# A nanobody against a bacterial translation initiation inhibitor

We began with a nanobody of 121 residues, modelled with its CDR3 loop and part of its framework resting against a helix and nearby loops of the target, a bacterial translation initiation inhibitor.

The starting nanobody: EVQLVESGGGLVQPGGSLRLSCAASGFTFSKSAISWVRQAPGKGLEWVATIEPDPSDTDYVDSVKGRFTISRDNAKKSLYLQMNSLRAEDTAVYYCAKRGTTPEDRRKLYRGQGTLVTVSS

The target: MVERVTYESLPQIAGPYVHATKHNKTLYISGLTAYGTDAQVLSLTEQTKEILDQISTVLKAEGCAKNNLVKLTIFVRDISKLASIRELLFHFYDGHLPACSLVEVSKLIHPDLQIEIEAVVAL

Folding the sequences together gives this model.
Amino acid sequence: MVERVTYESLPQIAGPYVHATKHNKTLYISGLTAYGTDAQVLSLTEQTKEILDQISTVLKAEGCAKNNLVKLTIFVRDISKLASIRELLFHFYDGHLPACSLVEVSKLIHPDLQIEIEAVVAL
Amino acid sequence: EVQLVESGGGLVQPGGSLRLSCAASGFTFSKSAISWVRQAPGKGLEWVATIEPDPSDTDYVDSVKGRFTISRDNAKKSLYLQMNSLRAEDTAVYYCAKRGTTPEDRRKLYRGQGTLVTVSS
């Protein structure tokens, strides 16, 4: 059965979805952004740090670590700025590289937003 | 305690220049990314520019690229914004801002009281 999960420590849900779902020992985390956080009005680098902090919070809440990350899908507004976040991602993974897709998109849900990340975690 | 104090705002004609300053204390300035953000009358905050601990690592919102330059002096714990070719649309209260360095503290935005820039003929 699909379990629907919200995390009090993450920003309030702003649409018709939950923070994550669980099915067959797999956690599917919704696309996370800096929306509703102080990072929303800051640079790509600061928004990336915020999102990675949100993922860390979820991992901790689930008793998981970076080596449980299966896949990240990363949506950026401007792919020419990829170098700005590459070191942040390498550091975050702590040697446990996930499967990854990174693509440029024309818009996110708010014009301030520069990056969105969804993640899949093995429980 | 983190403190950020902006100065250097004023009234300037279109096409003119201003240099804003931000004096920082209460944190390790040289290891912090610092930003300028602004708030036009009746509008929300807008990101303007960020400088990383490496001063050569800068980024700007498209509307100010080529006109504004962010810089820092780590010895003086000071952040600067050189604003050239000013336009009426640049009229705003300008703030220097940073987030904390730990995950819990990074959810908090520190900024000062701001300095008003008015671009008007």

Numbering ran sequentially along each chain, with no antibody scheme. The binder's framework residue L45 lay against target V41, and its W47 against target L42 and S43. From CDR3, L109 met target D38 and L42, while three arginines formed salt bridges to the target: R99 with E46 and E50, R106 with D53, and R107 with E50.

Every structure and binding effect you will hear about was computed, with nothing measured at the bench. Each step was compared with the best design so far, which I will call the working design.

## 1. P103S/R107D

We swapped in P103S/R107D, and the nanobody ended up a weaker predicted binder. Binder P103 had made no steady contact, whereas R107 had paired with target E50, and the variant could not be placed reliably. An aspartate facing that glutamate would plausibly be repelled, but two simultaneous replacements left the blame unassigned.

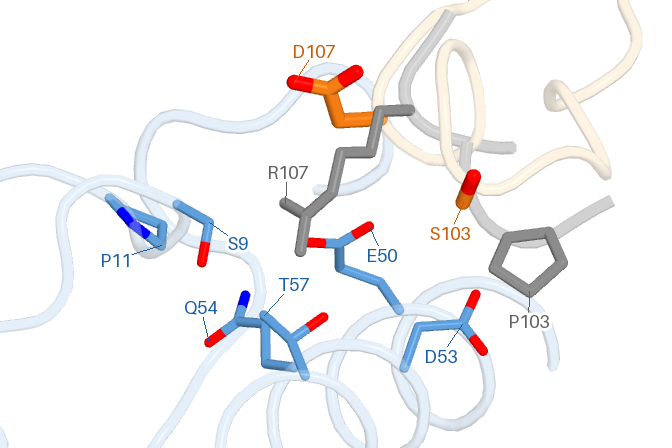
P103S/R107D, with old side chains in gray, new ones in orange, and target residues including E50, D53 and Q54 in blue. Each close-up shows one of several predicted models, with close polar atoms joined by dashes; some don't hold up in repeat predictions, and the text doesn't count them.

## 2. T102D

The computed verdict on T102D was essentially unchanged binding. Neither threonine nor aspartate at this CDR3 position held a steady contact with the target, which may be why the extra charge was tolerated. The working design stayed as it was.

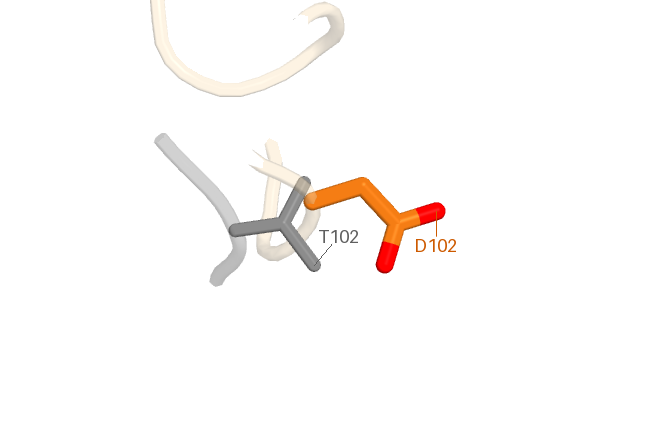
T102D, with no target residue near enough to draw.

## 3. R107N

When R107N was introduced into the working design, predicted binding was weakened. The arginine had bridged to target E50, and with asparagine no dependable binding arrangement emerged. Because this replacement was neutral and came alone, it suggested that losing the long, positive side chain was costly even without added repulsion.

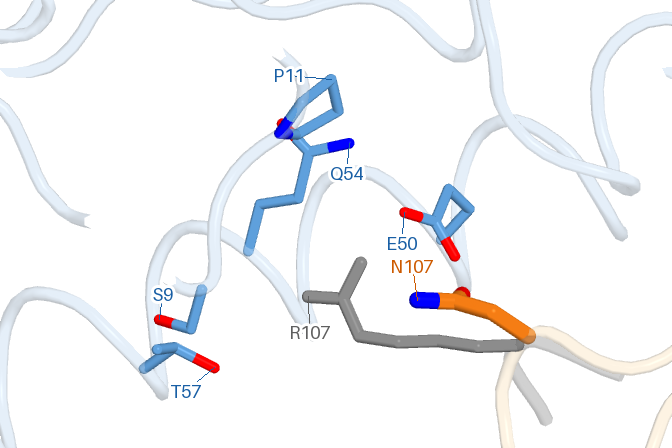
R107N with target E50, Q54 and T57.

## 4. R99E

Binding to the target after R99E was predicted to be reduced. Binder R99 had rested on target L42 and E50, hydrogen-bonded to the backbone of E46, and formed salt bridges with both glutamates. The variant's position was uncertain, but a third carboxylate would presumably have been unwelcome between those two.

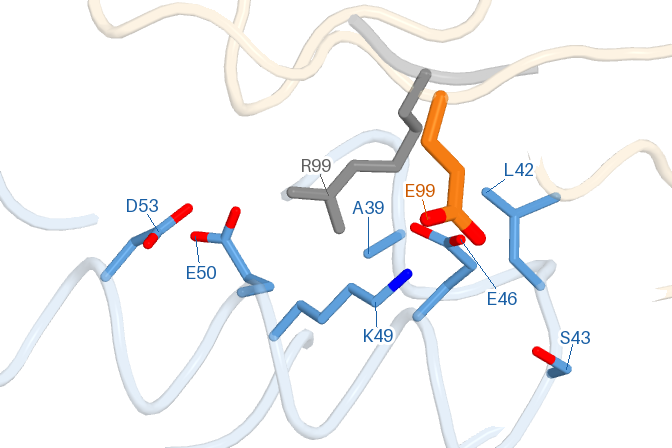
R99E laid onto the earlier design's pose, with target L42, E46 and E50.

## 5. D105G

As for D105G, modelled binding improved, and the replacement entered the working design. Neither residue at this CDR3 position touched the target steadily, and the salt bridge from binder R106 to target D53 was actually lost, so the contacts did not explain the gain. Perhaps it helped to shed a negative charge near an acidic surface, or glycine let the loop bend more comfortably.

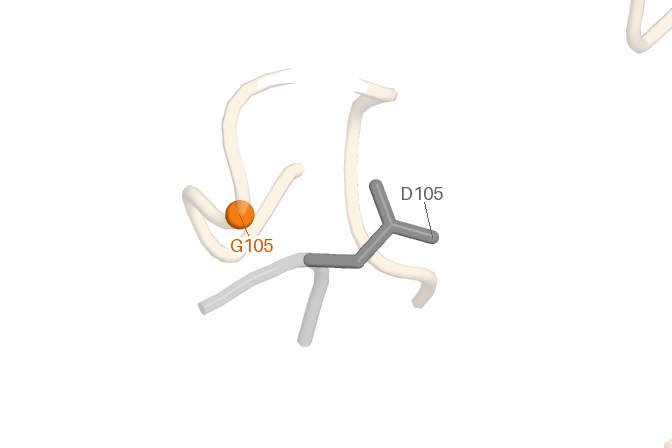
D105G, with the old binder laid onto the new pose and no target residue close enough to show.

## 6. L109K

With L109K, predicted binding went down sharply. In CDR3, L109 had nestled against target D38 and L42, with a hydrogen bond from its backbone to D38. You might have expected lysine to pair with that aspartate, yet no convincing complex appeared. The hydrophobic contact with L42 probably mattered more.

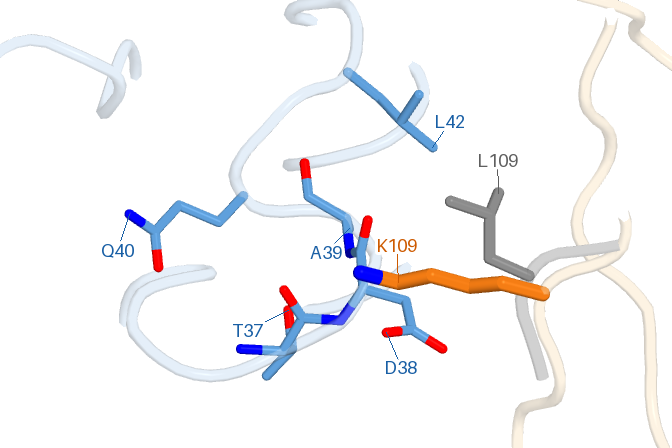
L109K laid onto the earlier design's pose, with target D38, A39 and L42.

## 7. L109Y

We put in L109Y, and the model returned a far weaker binder. Leucine's fit against target D38 and L42 gave way to an unresolved placement. Tyrosine offered plenty of nonpolar surface, so I would infer that its larger, flat ring or its polar tip did not suit this spot.

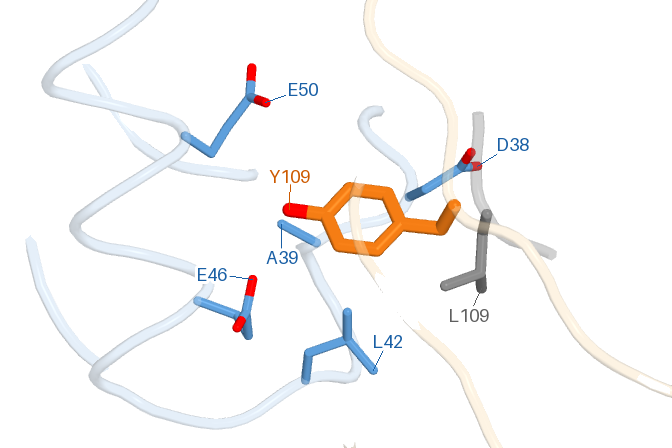
L109Y with target D38, A39, L42 and E50.

## 8. R99K

The verdict on R99K was greatly reduced predicted binding. In the working design, R99 lay along target A39, L42, E46 and E50, bridging to both glutamates. Lysine kept the charge, but the model could not seat it with confidence. Arginine's broad guanidinium group can share hydrogen bonds among several partners, which lysine's compact amine may have failed to match.

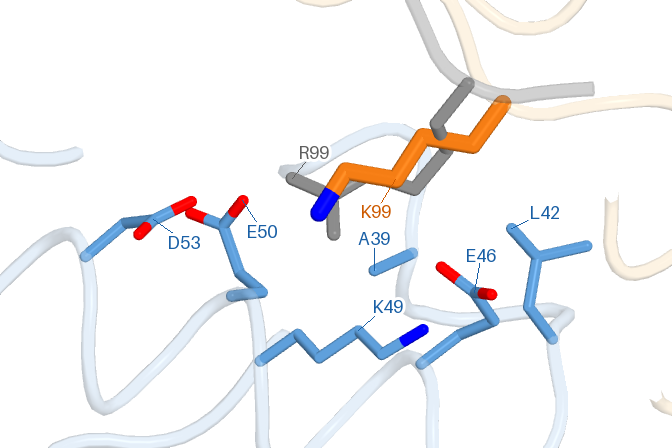
R99K with target A39, L42, E46 and E50.

## 9. L109I

When L109I went into the working design, computed binding was weakened, though less severely than with lysine or tyrosine. Leucine had contacted target D38 and L42, while its isomer gave no trustworthy arrangement to inspect. Isoleucine branches closer to the backbone, so the three variants together suggested that shape mattered here as well as hydrophobicity.

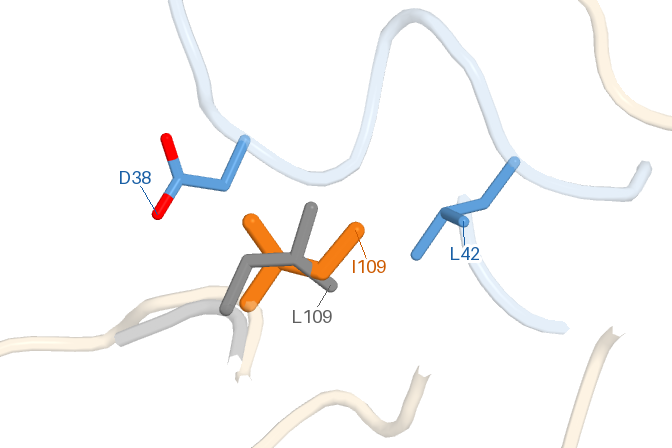
L109I beside target D38 and L42.

## 10. S35D

Binding after S35D came out reduced in the prediction. This CDR1 serine had only grazed target L42, and the aspartate variant had no well-defined placement. A charge beside that nonpolar side chain, on an already acidic face, was plausibly expensive. We kept the serine.

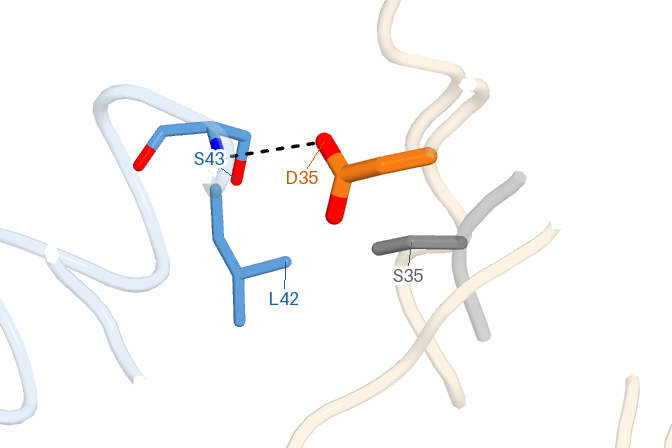
S35D near target L42 and S43.

## 11. S32D/D57V

On the matter of S32D/D57V, predicted binding improved, and both replacements were carried forward. Binder position 32 in CDR1 and position 57 in CDR2 had no lasting target contact before or after. The contacts therefore offered no explanation, and neither replacement could be credited alone.

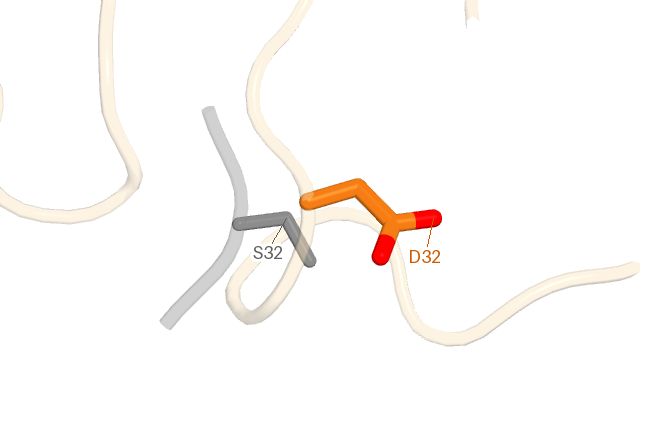
S32D, with no target residue within drawing range.

## 12. A33I

With A33I, modelled binding went up, and the isoleucine joined the working design. Alanine at this CDR1 position had merely brushed target E46, whereas isoleucine packed against it. Binder S35 also gained a hydrogen bond to E46, and binder T50 settled against target S43.

Meanwhile, binder E52 lost both an unfavorable closeness to target E46 and a salt bridge with target K49, and R99 lost its bridge to E46. The larger side chain seemed to fill a gap and shift the interface, with a net benefit.

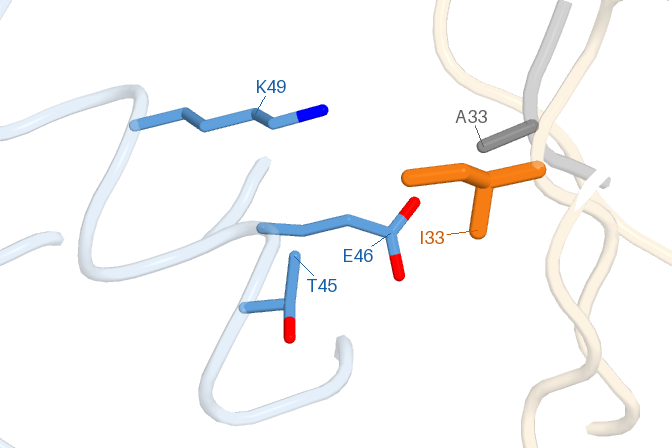
A33I with target T45, E46 and K49.

## 13. R99A

We swapped in R99A and ended up with a far weaker predicted binder. By now, R99 lay against target D38, A39 and L42 and bridged to D38 and E50. Alanine touched only target E46.

The surrounding contacts shifted too. Binder I33 moved from target E46 to T45, and S35 lost its hydrogen bond. New contacts from binder W47 to target V41 and from binder R107 to E46 apparently could not compensate.

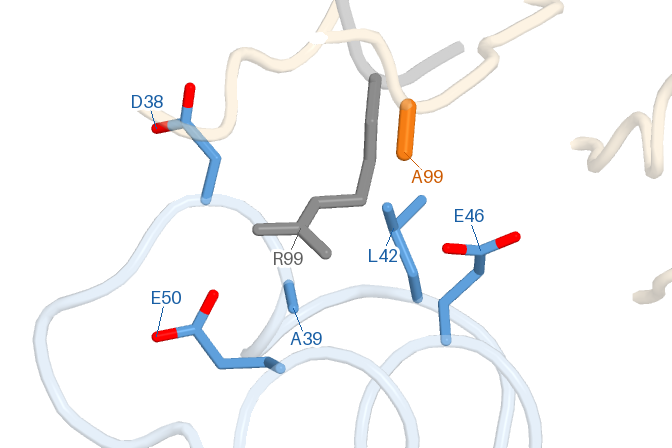
R99A with target D38, L42, E46 and E50.

## 14. R99K

The verdict on R99K, now made in the updated working design, was again a large drop in computed binding. Arginine's salt-bridge partners on the target had become D38 and E50, but lysine still yielded no reliable complex. Positive charge alone appeared insufficient in either setting.

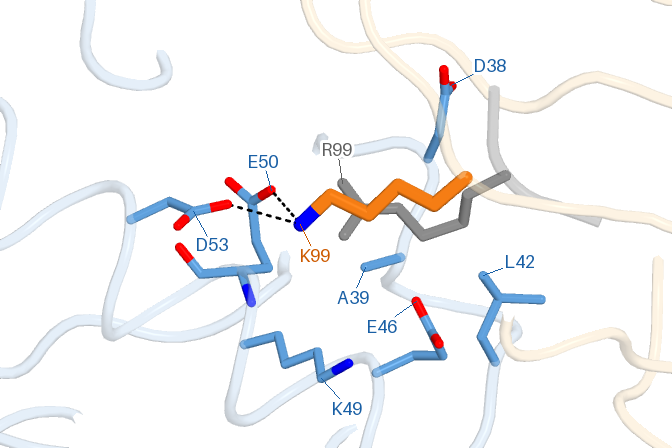
R99K with target D38, A39, L42 and E50.

## 15. R99H

When R99H was introduced, predicted binding was greatly weakened, and the model could not say where the binder sat. Histidine is shorter than arginine and mostly uncharged at neutral pH, so it probably could not span target D38 and E50. We retained the arginine.

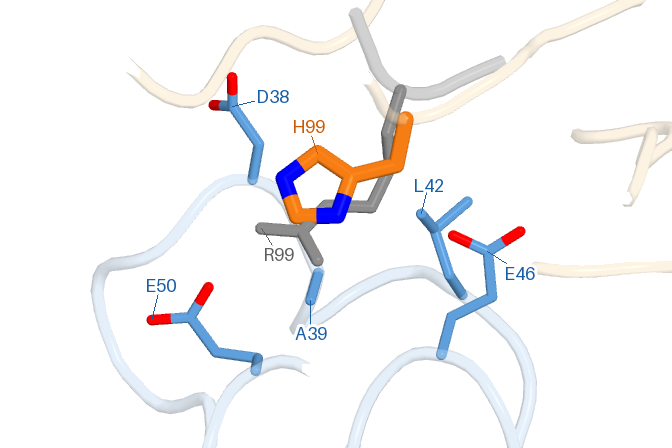
R99H with target D38, L42, E46 and E50.

## The final design and what the target wanted

The best design overall was the one from step 12, carrying S32D/A33I/D57V/D105G. It was predicted to bind far better than the start, with moderate confidence in its modelled interface.

Its sequence: EVQLVESGGGLVQPGGSLRLSCAASGFTFSKDIISWVRQAPGKGLEWVATIEPDPSVTDYVDSVKGRFTISRDNAKKSLYLQMNSLRAEDTAVYYCAKRGTTPEGRRKLYRGQGTLVTVSS

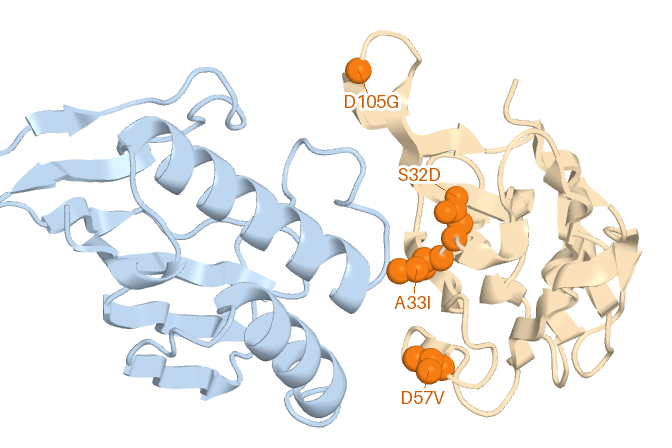
The whole final complex, with the target in pale blue, the binder in pale orange, and the side chains of S32D/A33I/D57V/D105G as orange spheres.

So what should you take away? The predictions favored a binder that covered target V41 and L42 with nonpolar side chains and answered the surrounding acids with arginine. On the binder, position 99 called for arginine, which finally bridged target D38 and E50, and position 109 for leucine against target L42. Arginine was also preferred at 107, although it was tested only in the starting design and its salt bridge was absent from the final interface.

In CDR1, the predictions favored isoleucine over alanine at 33, packed against target E46, and serine at 35, hydrogen-bonded to the same residue. Binder L45, W47 and T50 covered target V41 through S43, while binder D59 and Y60 held target K81, though none of these was varied.

The things to avoid, by these predictions, were acids at binder positions 35 and 99, and probably 107, along with lysine or a bulky aromatic at 109. Even the seemingly safe exchanges, lysine for R99 and isoleucine for L109, were disfavored, suggesting that this surface wanted a matching shape as well as matching chemistry.